Minibinder design against a Bacilli N-acetyltransferase domain-containing protein

Target sequence: MLNNRIAEKVDYTNVIDIWDRSVKATHHFLSEEDKDFYQNIIPNFFEEVELMLWYDDEALIGFSGVDGQELVMLFLDPQFIGKHYGTRIIDWLKMNRNINSIDVNEQNENALKFYLKQGFEIDSRSEKDGFDKPYPILHLKNISV

Starting binder, 71 residues: MRRLRLSRRMRRRISRQNPRLLEEIEKAIERANKAGDKDMLLRQILALMRKYPKFRSLLEVVYYWLKFNVQ

The predicted pose of the binder on its target:
Amino acid sequence: MLNNRIAEKVDYTNVIDIWDRSVKATHHFLSEEDKDFYQNIIPNFFEEVELMLWYDDEALIGFSGVDGQELVMLFLDPQFIGKHYGTRIIDWLKMNRNINSIDVNEQNENALKFYLKQGFEIDSRSEKDGFDKPYPILHLKNISV
Amino acid sequence: MRRLRLSRRMRRRISRQNPRLLEEIEKAIERANKAGDKDMLLRQILALMRKYPKFRSLLEVVYYWLKFNVQ
């Protein structure tokens, strides 16, 4: 049974571990230095978003972070990628949090394809990410009224 | 350039602790959005860290939030 709960401070180590495994599996375009940099930065945001853990029964699948209607973060443990969990989570967030915007690395081709299938469209593009690193960002919107 | 903003929780926390600081940050964000100049905003946040040393840790989180993109 897919379920969720709000993360607490005791969960942050597990969130960072999932982030690390997920990024290693999905963001091969990142240098090790840049990956380490982002790993040191990401905990700063755990208190600033609605950080949610996702479970299938007792198995921790991944986490999401929402602020308003923006999906700020979505990371699945690699063992659960490609098993429709992402679709079920996005459907829940659309219905229960009205998410309508996502940023994705252009080079993360599988994630981009996934979000396009979920009804998001490319709204605009940034040549570099917010830290001015050479990782282009696609800004996606869900254009439903 | 994507529209710059504070998170909802960040705005609420700053408002409760120092409404004057929030006003300065929001004005800096508004100017940066109008000018399309994120670096100007980031420099102003660094200057606010010096002006409000008690809020340095909070302003560091603001600084990184304004730079952060989702994956």
């Amino acid at each position: 049974m897919l379920n969720n709960r709000i993360a607490e401070k005791v969960d942050y180590t597990n969130v960072i571990d999932i982030w690390d495994r997920s990024v290693k599996a999905t963001h091969h375009f990142l240098s090790e230095e840049d990956k380490d940099f982002y790993q040191n930065i990401i905990p700063n945001f755990f208190e600033e978003v609605e950080l949610m853990l996702w479970y299938d029964d007792e198995a921790l699948i991944g986490f999401s972070g929402v602020d308003g209607q923006e999906l700020v973060m979505l990371f699945l443990d690699p063992q659960f990628i490609g098993k429709h969990y992402g679709t079920r989570i996005i459907d829940w967030l659309k219905m229960n949090r009205n998410i309508n915007s996502i940023d994705v690395n252009e080079q993360n081709e599988n994630a981009l394809k996934f979000y396009l299938k979920q009804g998001f469209e490319i709204d605009s593009r940034s040549e570099k990410d917010g830290f001015d690193k050479p990782y282009p960002i696609l800004h996606l919107k869900n254009i439903s009224v | 350039m994507r529209r710059l903003r504070l998170s909802r929780r960040m705005r609420r926390r700053i408002s409760r602790q120092n409404p004057r600081l929030l006003e300065e940050i929001e004005k800096a964000i508004e100017r940066a959005n109008k000018a399309g100049d994120k670096d100007m905003l980031l420099r102003q946040i660094l200057a606010l860290m010096r002006k409000y040393p008690k809020f340095r840790s909070l302003l560091e989180v603001v600084y990184y939030w304004l730079k952060f993109n989702v994956q």

The site combines acidic and nonpolar surfaces. The binder's arginine-rich N-terminal region faces target Glu48, Asp67, Glu70 and Asp103, while its fourth helix lies against target Ile41, Phe45, Val72 and Phe131. Every structure and outcome here is computed, and none comes from a binding measurement. Each variant is built on, and compared with, the best design so far.

M10W/Y64L has a strongly negative predicted effect. Binder Met10 originally rests against target Glu48, and binder Tyr64 against target Ile41, Phe45 and Phe131. The variant has no reliable placement on the target, so neither substitution can be singled out.

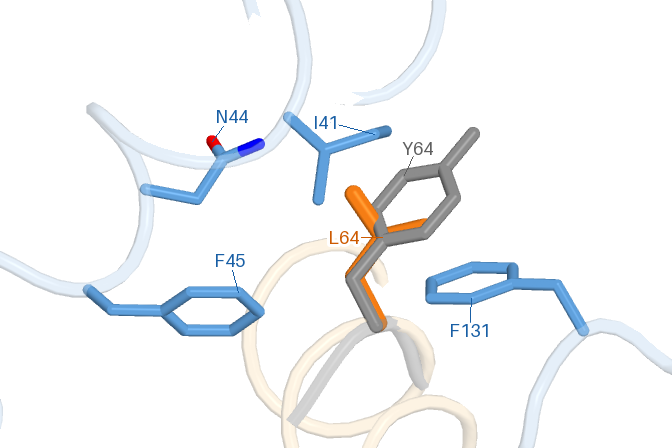
Y64L laid onto the earlier pose near target Ile41, Phe45 and Phe131, with the old side chain gray, the new one orange and target residues blue. The close-ups each come from a single predicted structure, whose polar contacts are dashed; the text counts only contacts that most of the models share.

For S7N/R8Q, the predicted effect is also strongly negative. Binder Ser7 had hydrogen-bonded to target Glu48, and binder Arg8 had met target Asp67 and Gly68. The variant's position is too uncertain to show what replaces these contacts.

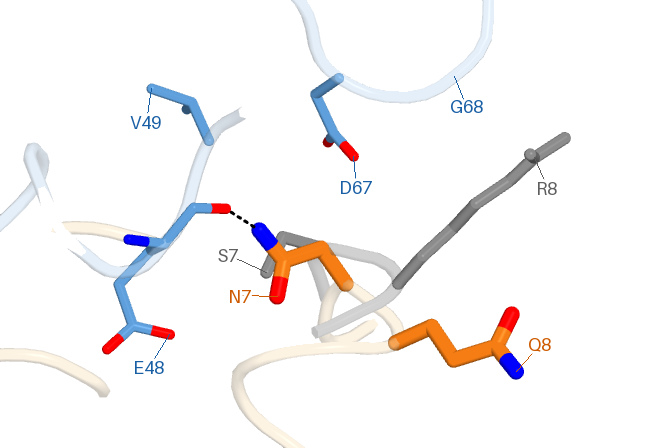
S7N/R8Q beside target Glu48, Val49, Asp67 and Gly68.

R5H/R9Q gives a negative predicted effect. It removes binder Arg5, which forms salt bridges with target Asp67 and Glu70, and binder Arg9, which lies along target Glu48. Losing positive charge near these acids may matter, but no dependable pose emerges to support that.

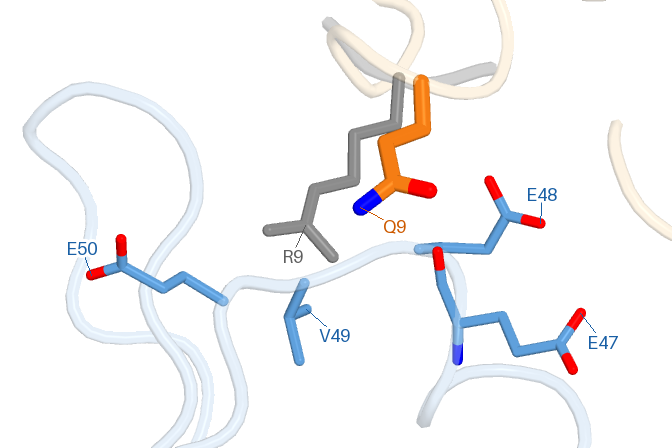
R9Q near target Glu47, Glu48, Val49 and Glu50.

The predicted effect of R9I/K67Q/Q71H is positive. Binder Ile9 gives up arginine's hydrogen bond to the target Val49 backbone and packs against Glu48 and Val49. Binder Gln67 retains contact with target Phe131. Where binder Gln71 only touched target Phe75, His71 hydrogen-bonds to target Leu74, Asn105 and Tyr115 and packs against Ile102 and Asp103. A ring that can both pack and hydrogen-bond plausibly suits this mixed surface, though its share of the gain is unknown. All three substitutions carry forward.

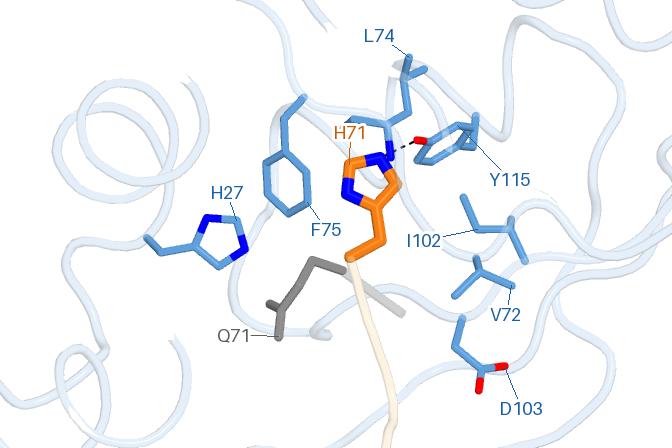
Q71H among target Leu74, Phe75, Ile102, Asp103 and Tyr115.

With I9W/H71I, the predicted effect is strongly negative, and the binder shifts. Its Trp9 only grazes target Glu47 through Glu50, suggesting a poorer fit than the compact isoleucine. Binder Ile71 cannot make histidine's side-chain hydrogen bonds and instead lies against target Trp19 and Tyr38.

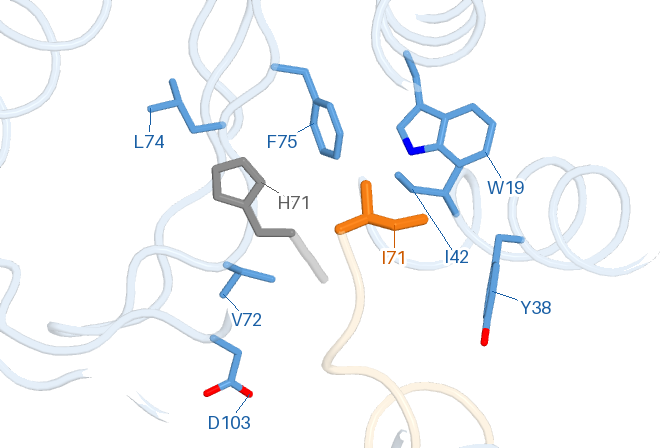
H71I with target Trp19, Tyr38, Leu74 and Asp103.

V61I/Y64L has a positive predicted effect and is kept. Binder Ile61 still packs against target Glu48, and binder Leu64 covers target Ile41, Phe45 and Phe131 as tyrosine did. These unchanged partners do not explain the gain. Leucine is evidently tolerated here, which casts suspicion on M10W in the earlier pairing.

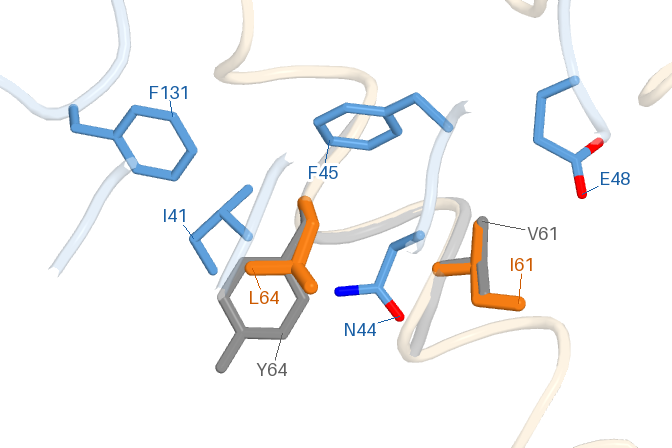
V61I/Y64L against target Ile41, Phe45, Glu48 and Phe131.

M10T/L64K produces a large negative predicted effect. Binder Thr10 hydrogen-bonds to target Glu48 in place of methionine's packing. Binder Lys64 still reaches target Ile41 and Phe45 but loses Phe131, and binder Ile9 leaves target Val49. A charge beside this nonpolar patch may be costly, as may the shorter side chain at position 10.

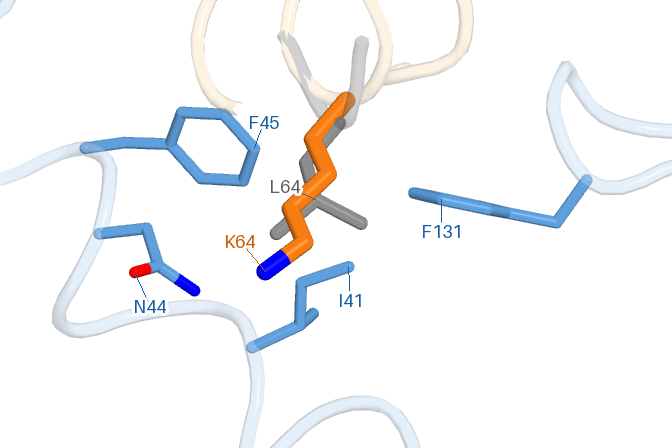
L64K near target Ile41, Asn44, Phe45 and Phe131.

R13Y/Q67G is likewise strongly negative in its predicted effect, with no trustworthy pose. Tyrosine cannot reproduce the salt bridge from binder Arg13 to target Glu48. Glycine removes the side chain that touched target Phe131 and may also loosen the binder's fourth helix.

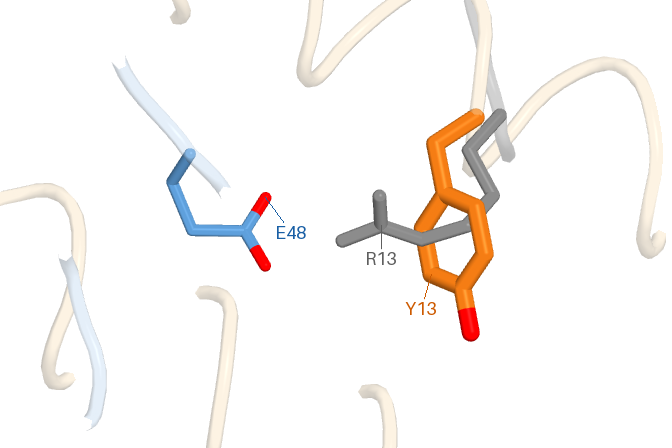
R13Y laid onto the earlier pose beside target Glu48.

For R8E/L58R, the predicted effect is positive. Binder Glu8 stops packing on target Gly68 but keeps the hydrogen bond to Asp67, which uses the binder's backbone and can therefore survive a charge reversal. Binder Leu58 had no lasting target contact, whereas Arg58 forms a salt bridge with target Glu48. Binder Arg13 also gains a hydrogen bond to the target Glu47 backbone. The added charge pair is a plausible source of the gain, and both substitutions are retained.

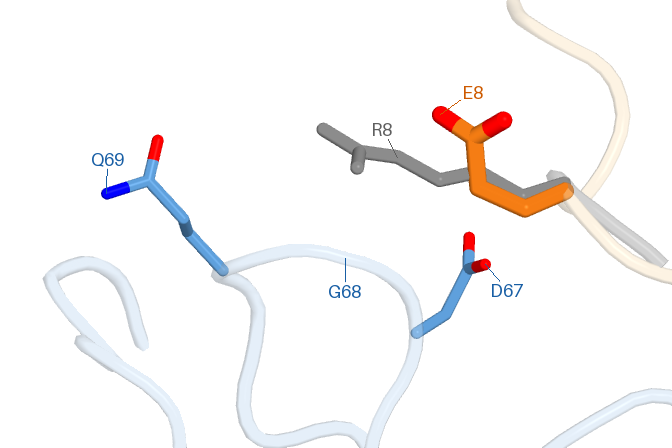
R8E beside target Asp67, Gly68 and Gln69.

L6W/R13P has a strongly negative predicted effect and cannot be placed with confidence. Binder Leu6 had only brushed target Asp67. Proline removes binder Arg13's links to target Glu47 and Glu48 and probably distorts the first helix.

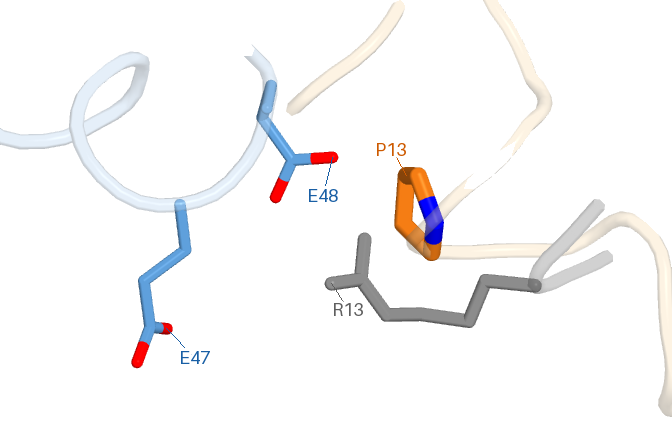
R13P laid onto the earlier pose near target Glu47 and Glu48.

The predicted effect of S7F/M10R/R13D is strongly negative too. All three original binder residues contact target Glu48: Ser7 by a hydrogen bond to its backbone, Met10 by packing and Arg13 by a salt bridge. Added bulk and a like charge could disrupt this cluster, although the variant's pose is unresolved.

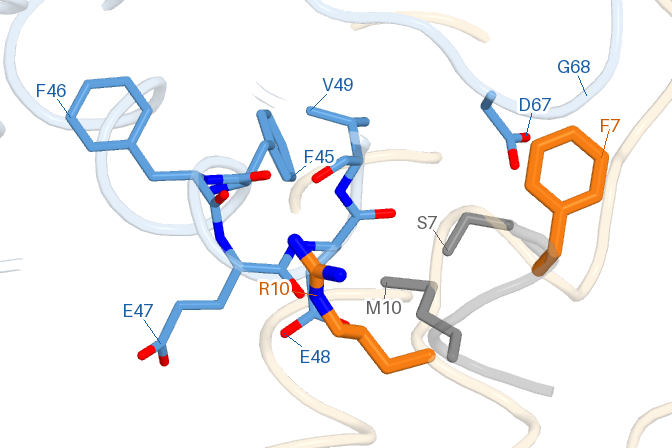
S7F/M10R laid onto the earlier pose near target Glu47, Glu48, Val49 and Asp67.

R5E/N69R/V70S comes out about neutral in the prediction and is not kept. Binder position 5 loses its salt bridges to target Asp67 and Glu70. Binder Asn69, which hydrogen-bonded to target Asp103 and Gly130, becomes an arginine that pairs with Glu70 and Asp103. Binder Ser70 trades packing on target Val72 and Asp103 for a hydrogen bond to the Gly130 backbone. The pose moves, and gains may offset losses.

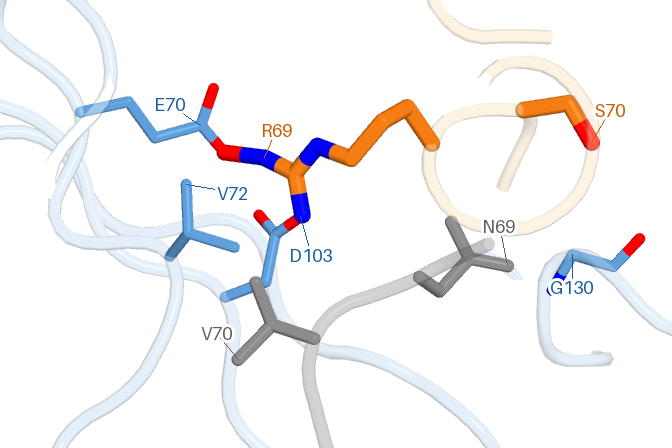
N69R/V70S with target Glu70, Val72, Asp103 and Gly130, the old binder laid onto the new pose.

M1Q/V70S also has an essentially neutral predicted effect and is set aside. Binder position 1 goes from no stable contact to brushing target Ser124, and binder Ser70 only skims target Gly130. Valine's packing on target Val72 and Asp103 therefore seems dispensable.

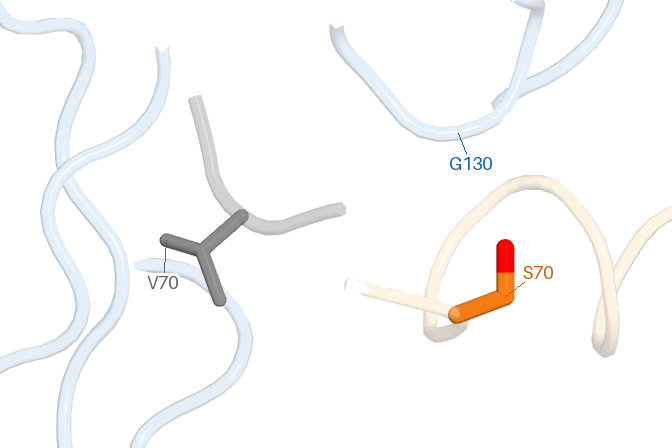
V70S near target Gly130, the old binder laid onto the new pose.

N69K/V70S yields a positive predicted effect, and both substitutions carry forward. Binder Lys69 replaces asparagine's contacts with a salt bridge to target Glu70, which binder Arg5 releases. Binder Ser70 again hardly meets the target. Elsewhere, binder Lys38 pairs with target Asp132, binder Asp39 no longer sits close to that like charge, and binder Leu64 exchanges target Phe131 for Asn44. Since V70S was neutral alongside M1Q, lysine is the likelier contributor, though it is never tried alone.

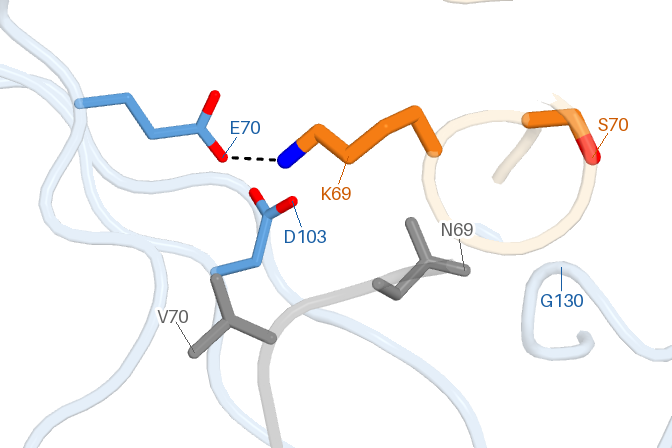
N69K/V70S with target Glu70, Asp103 and Gly130, the old binder laid onto the new pose.

With I9H/R13H, the predicted effect is negative. Binder His9 gains hydrogen bonds to target Glu47 and Glu48 but loses isoleucine's packing on Val49. Binder His13, shorter than arginine and mostly uncharged, makes no sustained contact. The new bonds apparently cannot make up for the lost packing and salt bridge.

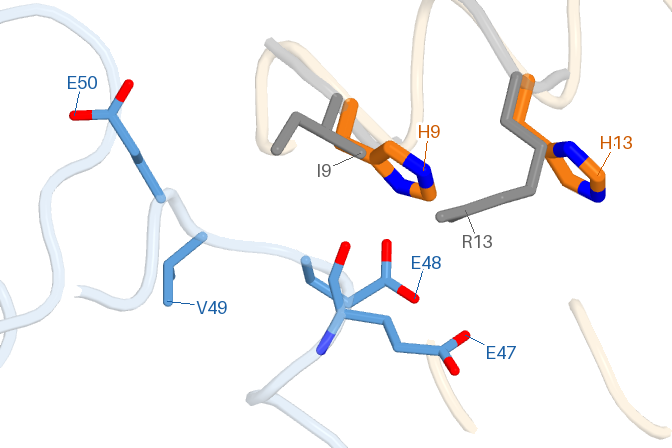
I9H/R13H beside target Glu47, Glu48, Val49 and Glu50.

E8S/S70E has a negative predicted effect. Binder Ser8 adds a hydrogen bond to target Asp67, and binder Glu70, like serine, just grazes target Gly130. Binder Lys38 loses its bond to Gly130, while binder Arg5 and Lys69 gain salt bridges. The contacts offer no clear explanation.

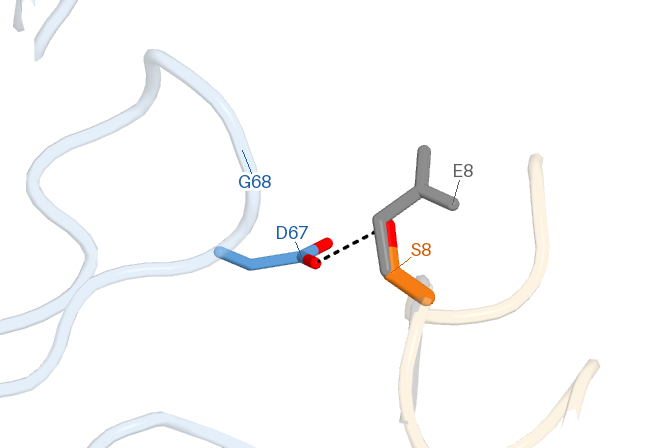
E8S beside target Asp67 and Gly68.

For R5K/L64S, the predicted effect is again negative. Binder Lys5 keeps the charge but not arginine's hold on target Asp67. Binder Ser64 touches only target Phe45, losing Ile41 and Asn44, probably because it is too small and polar to cover the patch.

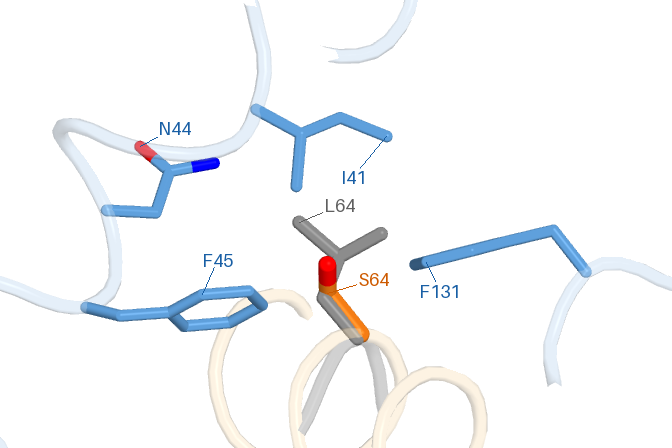
L64S near target Ile41, Asn44, Phe45 and Phe131.

The best design overall carries R8E/R9I/L58R/V61I/Y64L/K67Q/N69K/V70S/Q71H. It is predicted to be far better than the start, with a confidently modelled interface.

Final sequence: MRRLRLSEIMRRRISRQNPRLLEEIEKAIERANKAGDKDMLLRQILALMRKYPKFRSRLEIVYLWLQFKSH

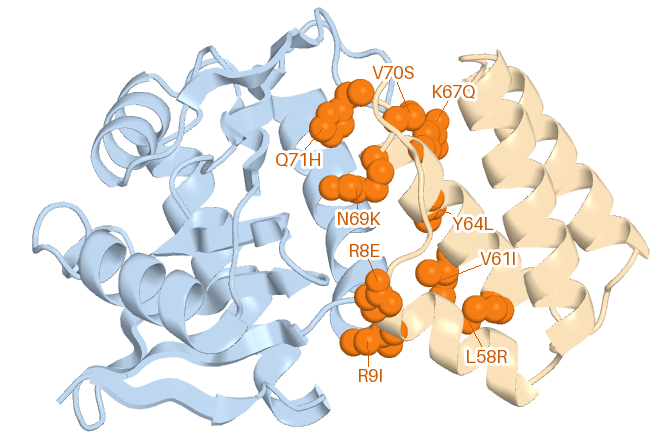
The final complex, with the target pale blue, the binder pale orange and side chains that differ from the start as orange spheres.

The predictions favor positive side chains placed to reach the target's acids: binder Arg13 and Arg58 at Glu48, Arg5 at Asp67, Arg2 at Glu70 and Asp103, Lys69 at Glu70, and Lys38 at Asp132. Placement seems to matter more than total charge, since binder position 8 bonds through its backbone and accepts glutamate.

They also favor nonpolar packing, with binder Ile9, Met10 and Ile61 around target Glu48, Leu64 on Ile41 and Phe45, and the unvaried aromatics Trp65 and Phe68 on Phe45. Small, polar Ser7 bonds to the target Glu48 backbone, and Gln67 rests on target Phe131. At binder position 71 they favor histidine, which in the final model has moved to hydrogen-bond with target Asp103 and pack against Ile137 and His139.

With the caveat that substitutions are always tested in combination, the predictions argue against replacing binder Ser7, Met10 or Arg13, putting tryptophan at position 9, putting lysine or serine at position 64, or introducing proline or glycine into the contact helices.